Q: The target is an RNA-binding S4 domain-containing protein from the Terrabacteria group: MTVPIRDESIRLGQFLKLANMIDSGAEAKMVIADGEVTVNGEVELRRGRQLRVGDIVTVGGVSVTVATE

The starting nanobody, numbered sequentially, is: EVQLVESGGGVVQPGGSLRLSCAASGFSVSENMMYWYRQAAGIERELIASIFLRGFTIYVDSVKGRFTISRDNSENTMYLQMNSLRAEDTGLYYCASYNPKLGRRPGEFAYWGQGTLVTVSS

In silico complex, binder last:
């Protein structure tokens, strides 16, 4: 599954909401801080982690790849 | 010692319902991400539902709207309510847990149950 982004990069917290993986920014903040999100197979604790095309984000066992529009 | 024990599987007609239980010991269900997986014969296990530390849930499209994951912290048990069952839901259902404080690779779950069999047949 892929989700396109408008810019060259996007912050992890914004991506989770854009990809409809999380319903709100508050949920994104909590699940990231709790260690429940990985980027490229490793836990990412920073809500502001910049994602680029080709990065793979996994939440709750569901993986989504960052893509171009 | 950590154990996960699934129960509630059985034979049901299409359109029927079942509720699966995953009883945990050795850890609190509120302190782990918890998952339901299923495995049909000859196919790899597939994730079907997840519940997060704070109670948020994720479902794969094939079960969304029909299955509901939940937990009861007082019983230290996770549940899977399965409604509108279809023949393709037949398989062995596993629960799994992952404690994010203990590892950095969520795809390698710390603990698995033995599974409970669900058969949907006409």
């Amino acid at each position: 599954m892929t989700v396109p982004i408008r810019d060259e990069s996007i912050r992890l917290g914004q991506f989770l909401k854009l990809a409809n993986m999380i319903d709100s920014g508050a949920e994104a903040k909590m699940v990231i801080a709790d260690g429940e999100v990985t980027v490229n197979g490793e836990v990412e604790l920073r809500r502001g982690r910049q994602l680029r095309v080709g990065d793979i984000v996994t939440v709750g066992g569901v993986s989504v790849t960052v893509a171009t529009e | 010692e950590v154990q996960l024990v699934e129960s509630g599987g059985g034979v049901v007609q299409p359109g029927g319902s079942l509720r699966l239980s995953c009883a945990a010991s050795g850890f609190s269900v509120s302190e782990n991400m918890m998952y339901w997986y299923r495995q049909a014969a000859g196919i790899e296990r597939e994730l079907i539902a997840s519940i997060f530390l704070r109670g948020f849930t994720i479902y794969v499209d094939s079960v969304k709207g029909r299955f509901t994951i939940s937990r009861d912290n007082s019983e230290n048990t996770m549940y899977l309510q399965m409604n509108s069952l279809r023949a393709e839901d037949t398989g062995l259902y596993y629960c799994a847990s992952y404690n994010p404080k203990l590892g950095r690779r969520p795809g390698e779950f710390a603990y698995w149950g033995q599974g409970t069999l669900v058969t949907v047949s006409s």

A: Every structure and outcome here is a computer prediction, with nothing measured in a lab.

Q: What happens with phenylalanine in place of the nanobody's Ile58 and glutamate in place of Pro106?

A: The pair is predicted to stabilize the complex and becomes the working design. The starting nanobody has no reliable placement, but now Phe58 rests on target Val62, and Glu106 forms a backbone-to-backbone hydrogen bond with target Gly41. Proline lacks a backbone NH, so replacing it may allow that pairing, though neither mutation is tested alone.

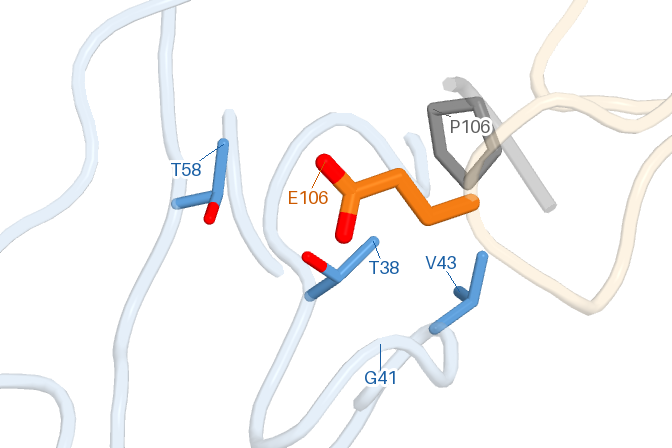
Glutamate (orange) in place of Pro106 (gray), with target Thr38, Gly41, Val43 and Thr58 (blue). The close-ups each come from a single predicted structure, whose polar contacts are dashed; the text follows the consensus of the predictions, so the two can differ.

Q: What about lysine in place of Phe58, arginine in place of Tyr98 and threonine in place of Leu102?

A: They are predicted to destabilize the complex greatly and are dropped. Phe58 lay against target Val62, Tyr98 grazed target Gly35 and Val43, and Leu102 had no steady partner. The variant cannot be placed reliably, so the cause is unclear.

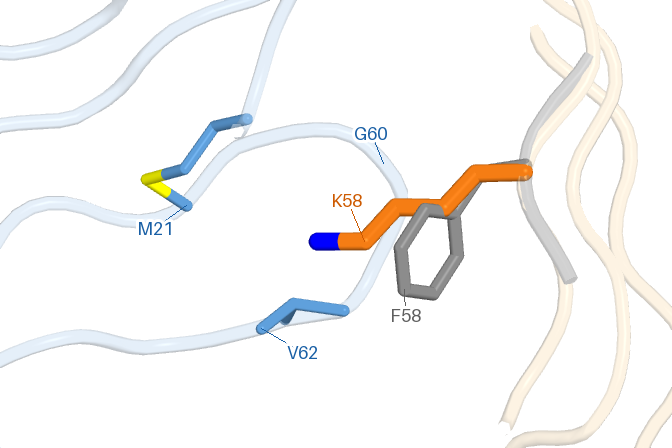
Lysine in place of Phe58, overlaid on the earlier pose near target Met21, Gly60 and Val62.

Q: And serine in place of Met33, leucine in place of Phe52 and lysine in place of Phe58?

A: This round is predicted to stabilize the complex greatly, and all three are kept. Met33 packed against target Glu36 and Gly60, whereas Ser33 hydrogen-bonds to that glutamate. Leu52 retains target Glu36 but gives up phenylalanine's contacts with target Val31, Val59 and Gly60. Lys58 trades target Val62 for a salt bridge with target Glu27 and a hydrogen bond to target Met21's backbone. These polar pairings may outweigh the lost packing.

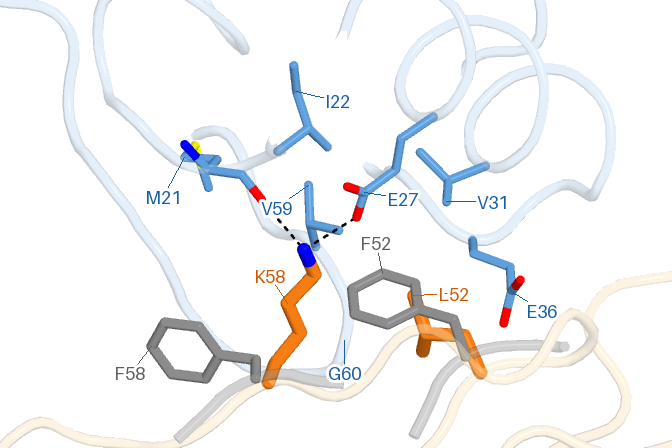
Leucine in place of Phe52 and lysine in place of Phe58, with target Met21, Glu27 and Glu36.

Q: How about phenylalanine in place of Ser33, tyrosine in place of Arg104 and threonine in place of Arg105?

A: The prediction is a severely destabilized complex, so the working design stands. No dependable pose emerges. Phenylalanine cannot reproduce serine's hydrogen bond to target Glu36, nor threonine Arg105's salt bridge with target Glu42. Arg104 bonded to target Val43 through its backbone, which tyrosine could in principle also do.

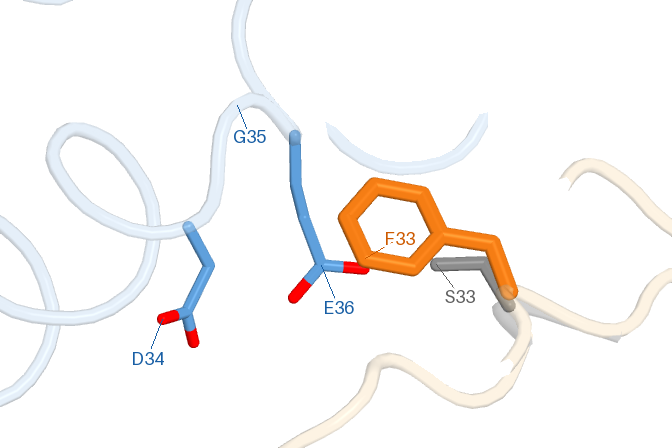
Phenylalanine in place of Ser33, overlaid on the earlier pose near target Asp34, Gly35 and Glu36.

Q: What of methionine in place of Ser50, tryptophan in place of Tyr98 and asparagine in place of Glu106?

A: These are predicted to destabilize the complex sharply and are discarded. The nanobody's placement becomes uncertain. Ser50 hydrogen-bonded to target Gly60's backbone, Glu106 paired with target Gly41, and Tyr98 made only glancing contact. Losing the small hydroxyl at position 50 is one plausible cause.

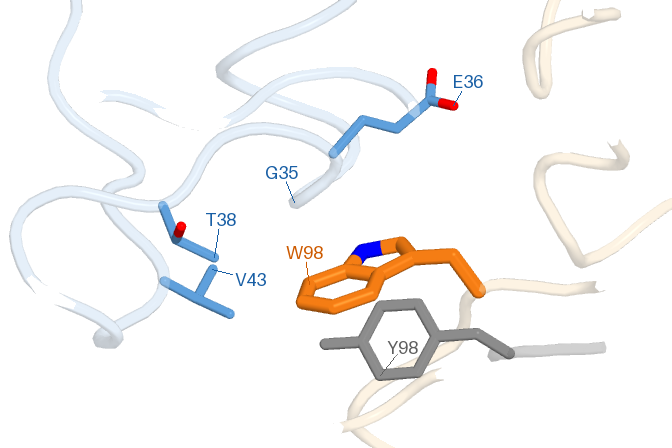
Tryptophan in place of Tyr98, with target Gly35, Glu36, Thr38 and Val43.

Q: And valine in place of Leu52 with methionine in place of Arg105?

A: Strong destabilization is predicted, with no trustworthy pose, and neither is kept. Valine may be too short to reach target Glu36 as leucine does, and uncharged methionine cannot form the salt bridge with target Glu42.

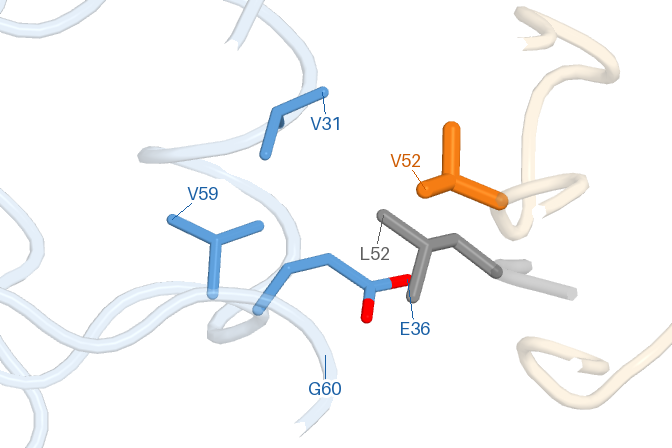
Valine in place of Leu52, with target Val31, Glu36, Val59 and Gly60.

Q: What do asparagine in place of Tyr35 and leucine in place of Ser50 do?

A: They are predicted to destabilize the complex greatly, leaving the working design unchanged. Asn35 hydrogen-bonds to the backbone of target Gly60, where tyrosine packed, but Leu50 loses serine's bond there. The nanobody shifts, separating Ser33 from target Glu36 and framework Leu47 from target Gly61 and Val62. New contacts elsewhere apparently cannot compensate.

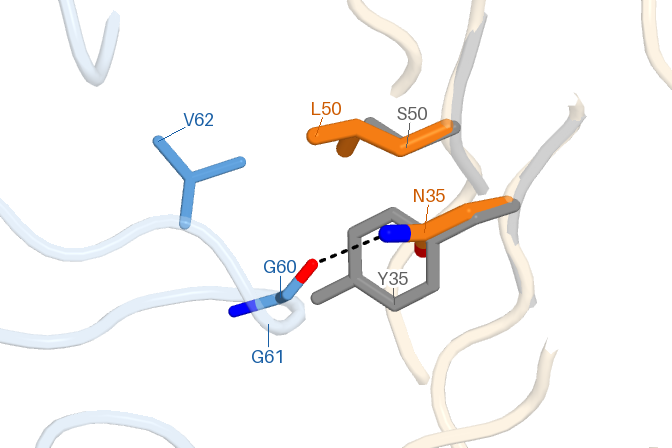
Asparagine in place of Tyr35 and leucine in place of Ser50 near target Gly60, Gly61 and Val62, with the old binder overlaid on the new pose.

Q: What about arginine in place of Tyr98 alone?

A: It is predicted to stabilize the complex and joins the working design. Where tyrosine only brushed the surface, arginine donates a hydrogen bond to target Gly35's backbone. Glu106 also gains packing and a hydrogen bond with target Thr38. Since Lys58 and Arg98 both appeared in the second round, that loss probably reflects Thr102 or the different surrounding residues.

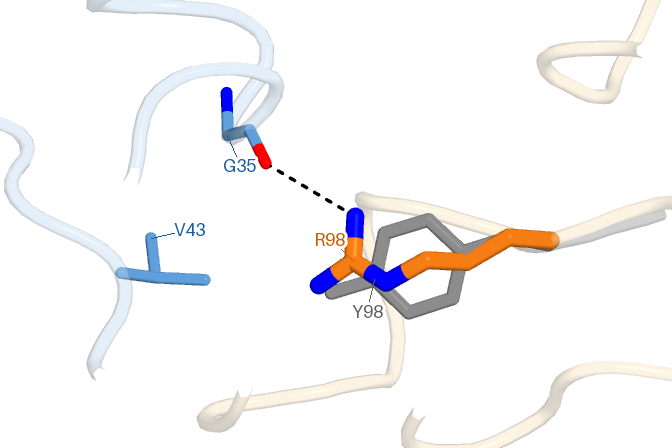
Arginine in place of Tyr98, with target Gly35 and Val43.

Q: And aspartate in place of Glu31, alanine in place of Ser33 and leucine in place of Lys58?

A: The set is predicted to destabilize the complex heavily and is rejected. Position 31 has no steady contact either way. Ala33 loses the hydrogen bond to target Glu36, and Leu58 exchanges lysine's polar bonds for packing on target Val59 and Val62, seemingly a poor trade.

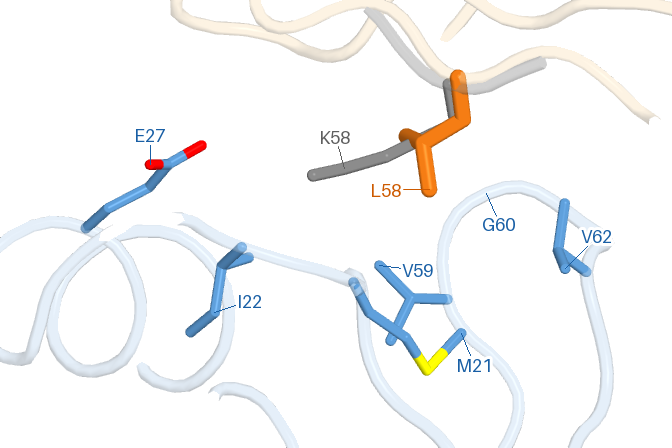
Leucine in place of Lys58, with target Met21, Glu27, Val59 and Val62.

Q: What does phenylalanine in place of Leu52 do by itself?

A: This reversal is predicted to destabilize the complex greatly, so leucine stays. The ring touches more of the target, adding Ile22, Val31, Val59 and Gly60. However, Lys58 leaves target Met21 and Glu27 for target Asn20 and Asp23. The extra bulk may disturb a better polar arrangement nearby.

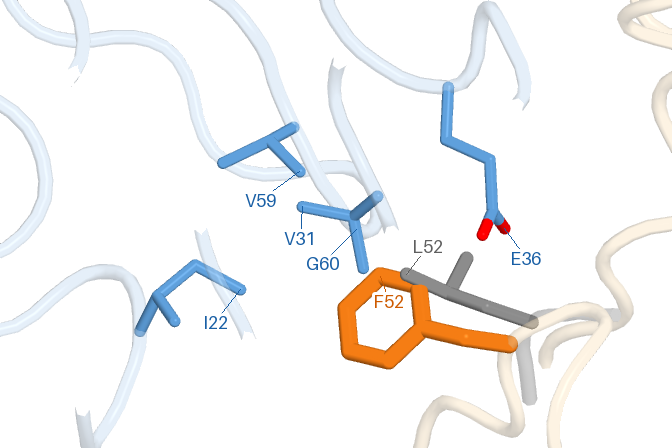
Phenylalanine in place of Leu52, with target Ile22, Val31, Glu36, Val59 and Gly60.

Q: How about alanine in place of Ser33, leucine in place of Lys58 and arginine in place of Lys101?

A: A large destabilization is predicted, and none carries forward. Either residue at 101 merely skims target Asp34. Ala33 and Leu58 again forfeit the bonds to target Glu36, Met21 and Glu27, which implicates this pair without separating their effects.

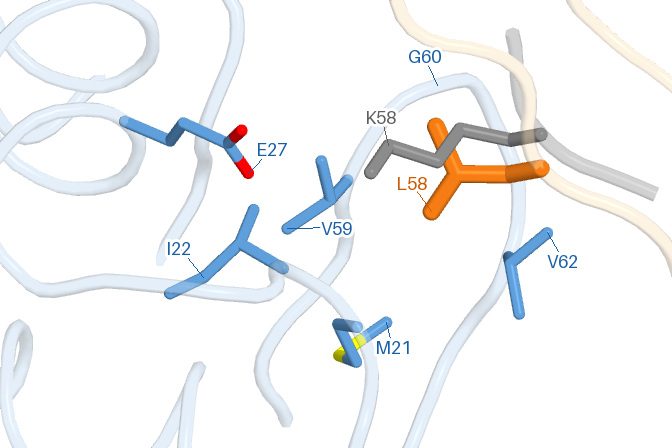
Leucine in place of Lys58, beside target Met21, Glu27 and Val59.

Q: And glutamate in place of Tyr59, lysine in place of Pro100 and aspartate in place of Glu106?

A: Together they are predicted to destabilize the complex severely and are set aside. Position 59 loses a faint contact with target Val62, and Lys100 keeps target Gly35 but loses target Glu36. Asp106 scarcely reaches target Gly41 and loses target Thr38 and Thr58, suggesting that length matters there as well as any charge.

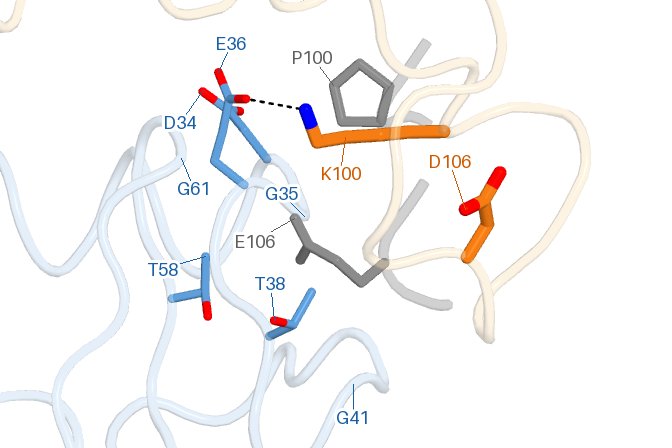
Aspartate in place of Glu106 and lysine in place of Pro100, with target Gly35, Glu36, Thr38 and Gly41.

Q: What of lysine in place of Leu52, glycine in place of Leu53 and isoleucine in place of Arg104?

A: They are predicted to destabilize the complex greatly, so the working design holds. No convincing pose remains. Both leucines packed against target Glu36, and Leu53 also against target Asp34. Glycine removes that side chain and may loosen the loop, while isoleucine's effect on the backbone bond to target Val43 is unknown.

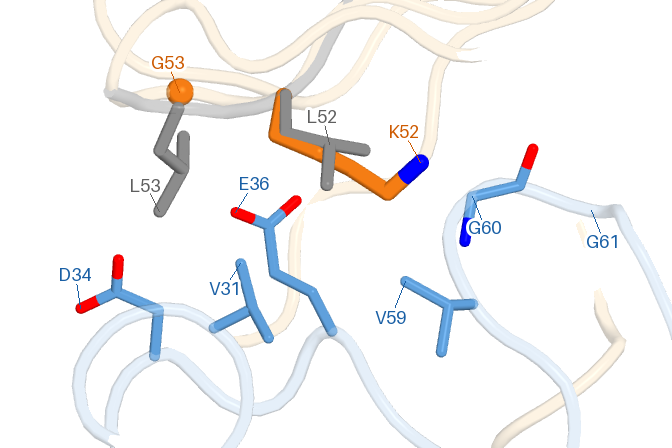
Lysine in place of Leu52 and glycine in place of Leu53, overlaid on the earlier pose near target Asp34 and Glu36.

Q: What about leucine in place of Lys58, proline in place of Glu106 and valine in place of Phe109?

A: The complex is predicted to be strongly destabilized, and all three are dropped. Leu58 offers only packing, on target Met21 and Val59. Pro106 still touches the target but loses the hydrogen bonds to its Thr38 and Gly41, while Arg98 switches from target Gly35 to Glu36. Position 109 has no lasting contact before or after.

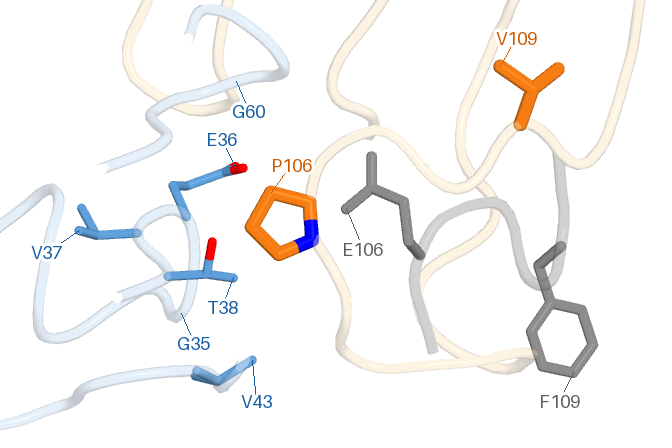
Proline in place of Glu106 and valine in place of Phe109 near target Glu36, Val37 and Thr38, with the old binder overlaid on the new pose.

Q: And aspartate in place of Glu108?

A: Predicted stability is essentially unchanged, and the working design keeps glutamate. Neither side chain steadily touches the target, which fits that result.

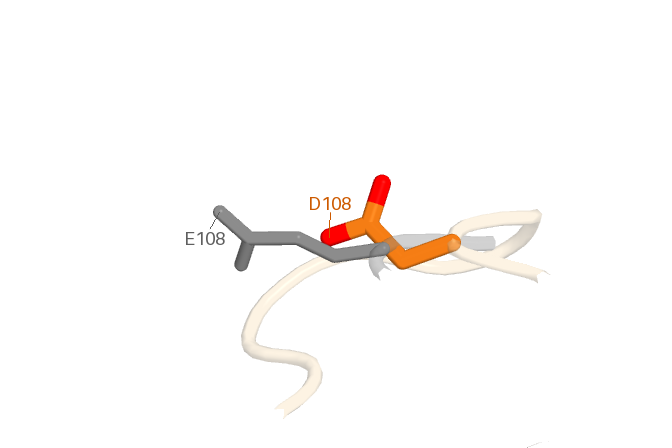
Aspartate in place of Glu108, with no target residue close enough to draw.

Q: How about arginine in place of Ser50, lysine in place of Arg54 and methionine in place of Glu106?

A: These mutations are predicted to destabilize the complex greatly and are not adopted. With no reliable pose, the reasons are tentative. Arginine may crowd target Gly60, and methionine cannot match glutamate's hydrogen bond to target Thr38. Lysine keeps Arg54's charge but perhaps not its salt bridge with target Asp34 or packing against target Met30.

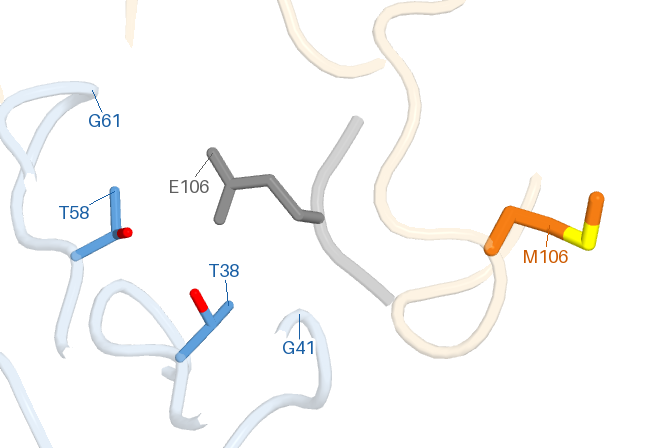
Methionine in place of Glu106, overlaid on the earlier pose near target Thr38, Gly41 and Thr58.

Q: Which design is best overall?

A: The one with Ser33, Leu52, Lys58, Arg98 and Glu106, whose confidently modelled complex is predicted to be far more stable than the starting one: EVQLVESGGGVVQPGGSLRLSCAASGFSVSENSMYWYRQAAGIERELIASILLRGFTKYVDSVKGRFTISRDNSENTMYLQMNSLRAEDTGLYYCASRNPKLGRREGEFAYWGQGTLVTVSS

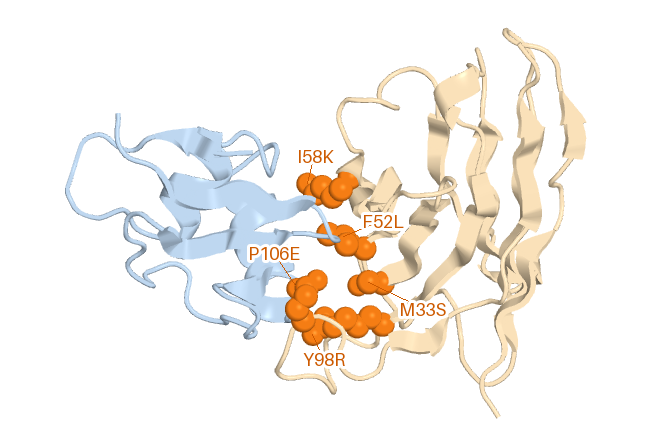
The whole final complex, with the target pale blue, the binder pale orange and the changed side chains as orange spheres.

Q: What does this target want from a binder?

A: The predictions favor polar partners for its acidic residues: Lys58 for target Glu27, Arg54 for target Asp34, Arg105 for target Glu42 and a small hydroxyl at 33 for target Glu36. They also favor hydrogen bonds to its exposed backbone, from the side chains of Ser50 and Arg98 and the backbones of Arg104 and Glu106, with glutamate long enough to reach target Thr38. The nanobody's Tyr35, Leu47, Leu52, Leu53, Phe56 and Pro100 supply the surrounding packing.

Leucine over phenylalanine at 52 and arginine over tyrosine at 98 have the clearest support, since single mutations isolate them. Combined mutations argue more tentatively against bulk at 33 or 50, shortening Glu106 or making it proline, removing the charge at 105, and trading Lys58's polar bonds for hydrophobic contact.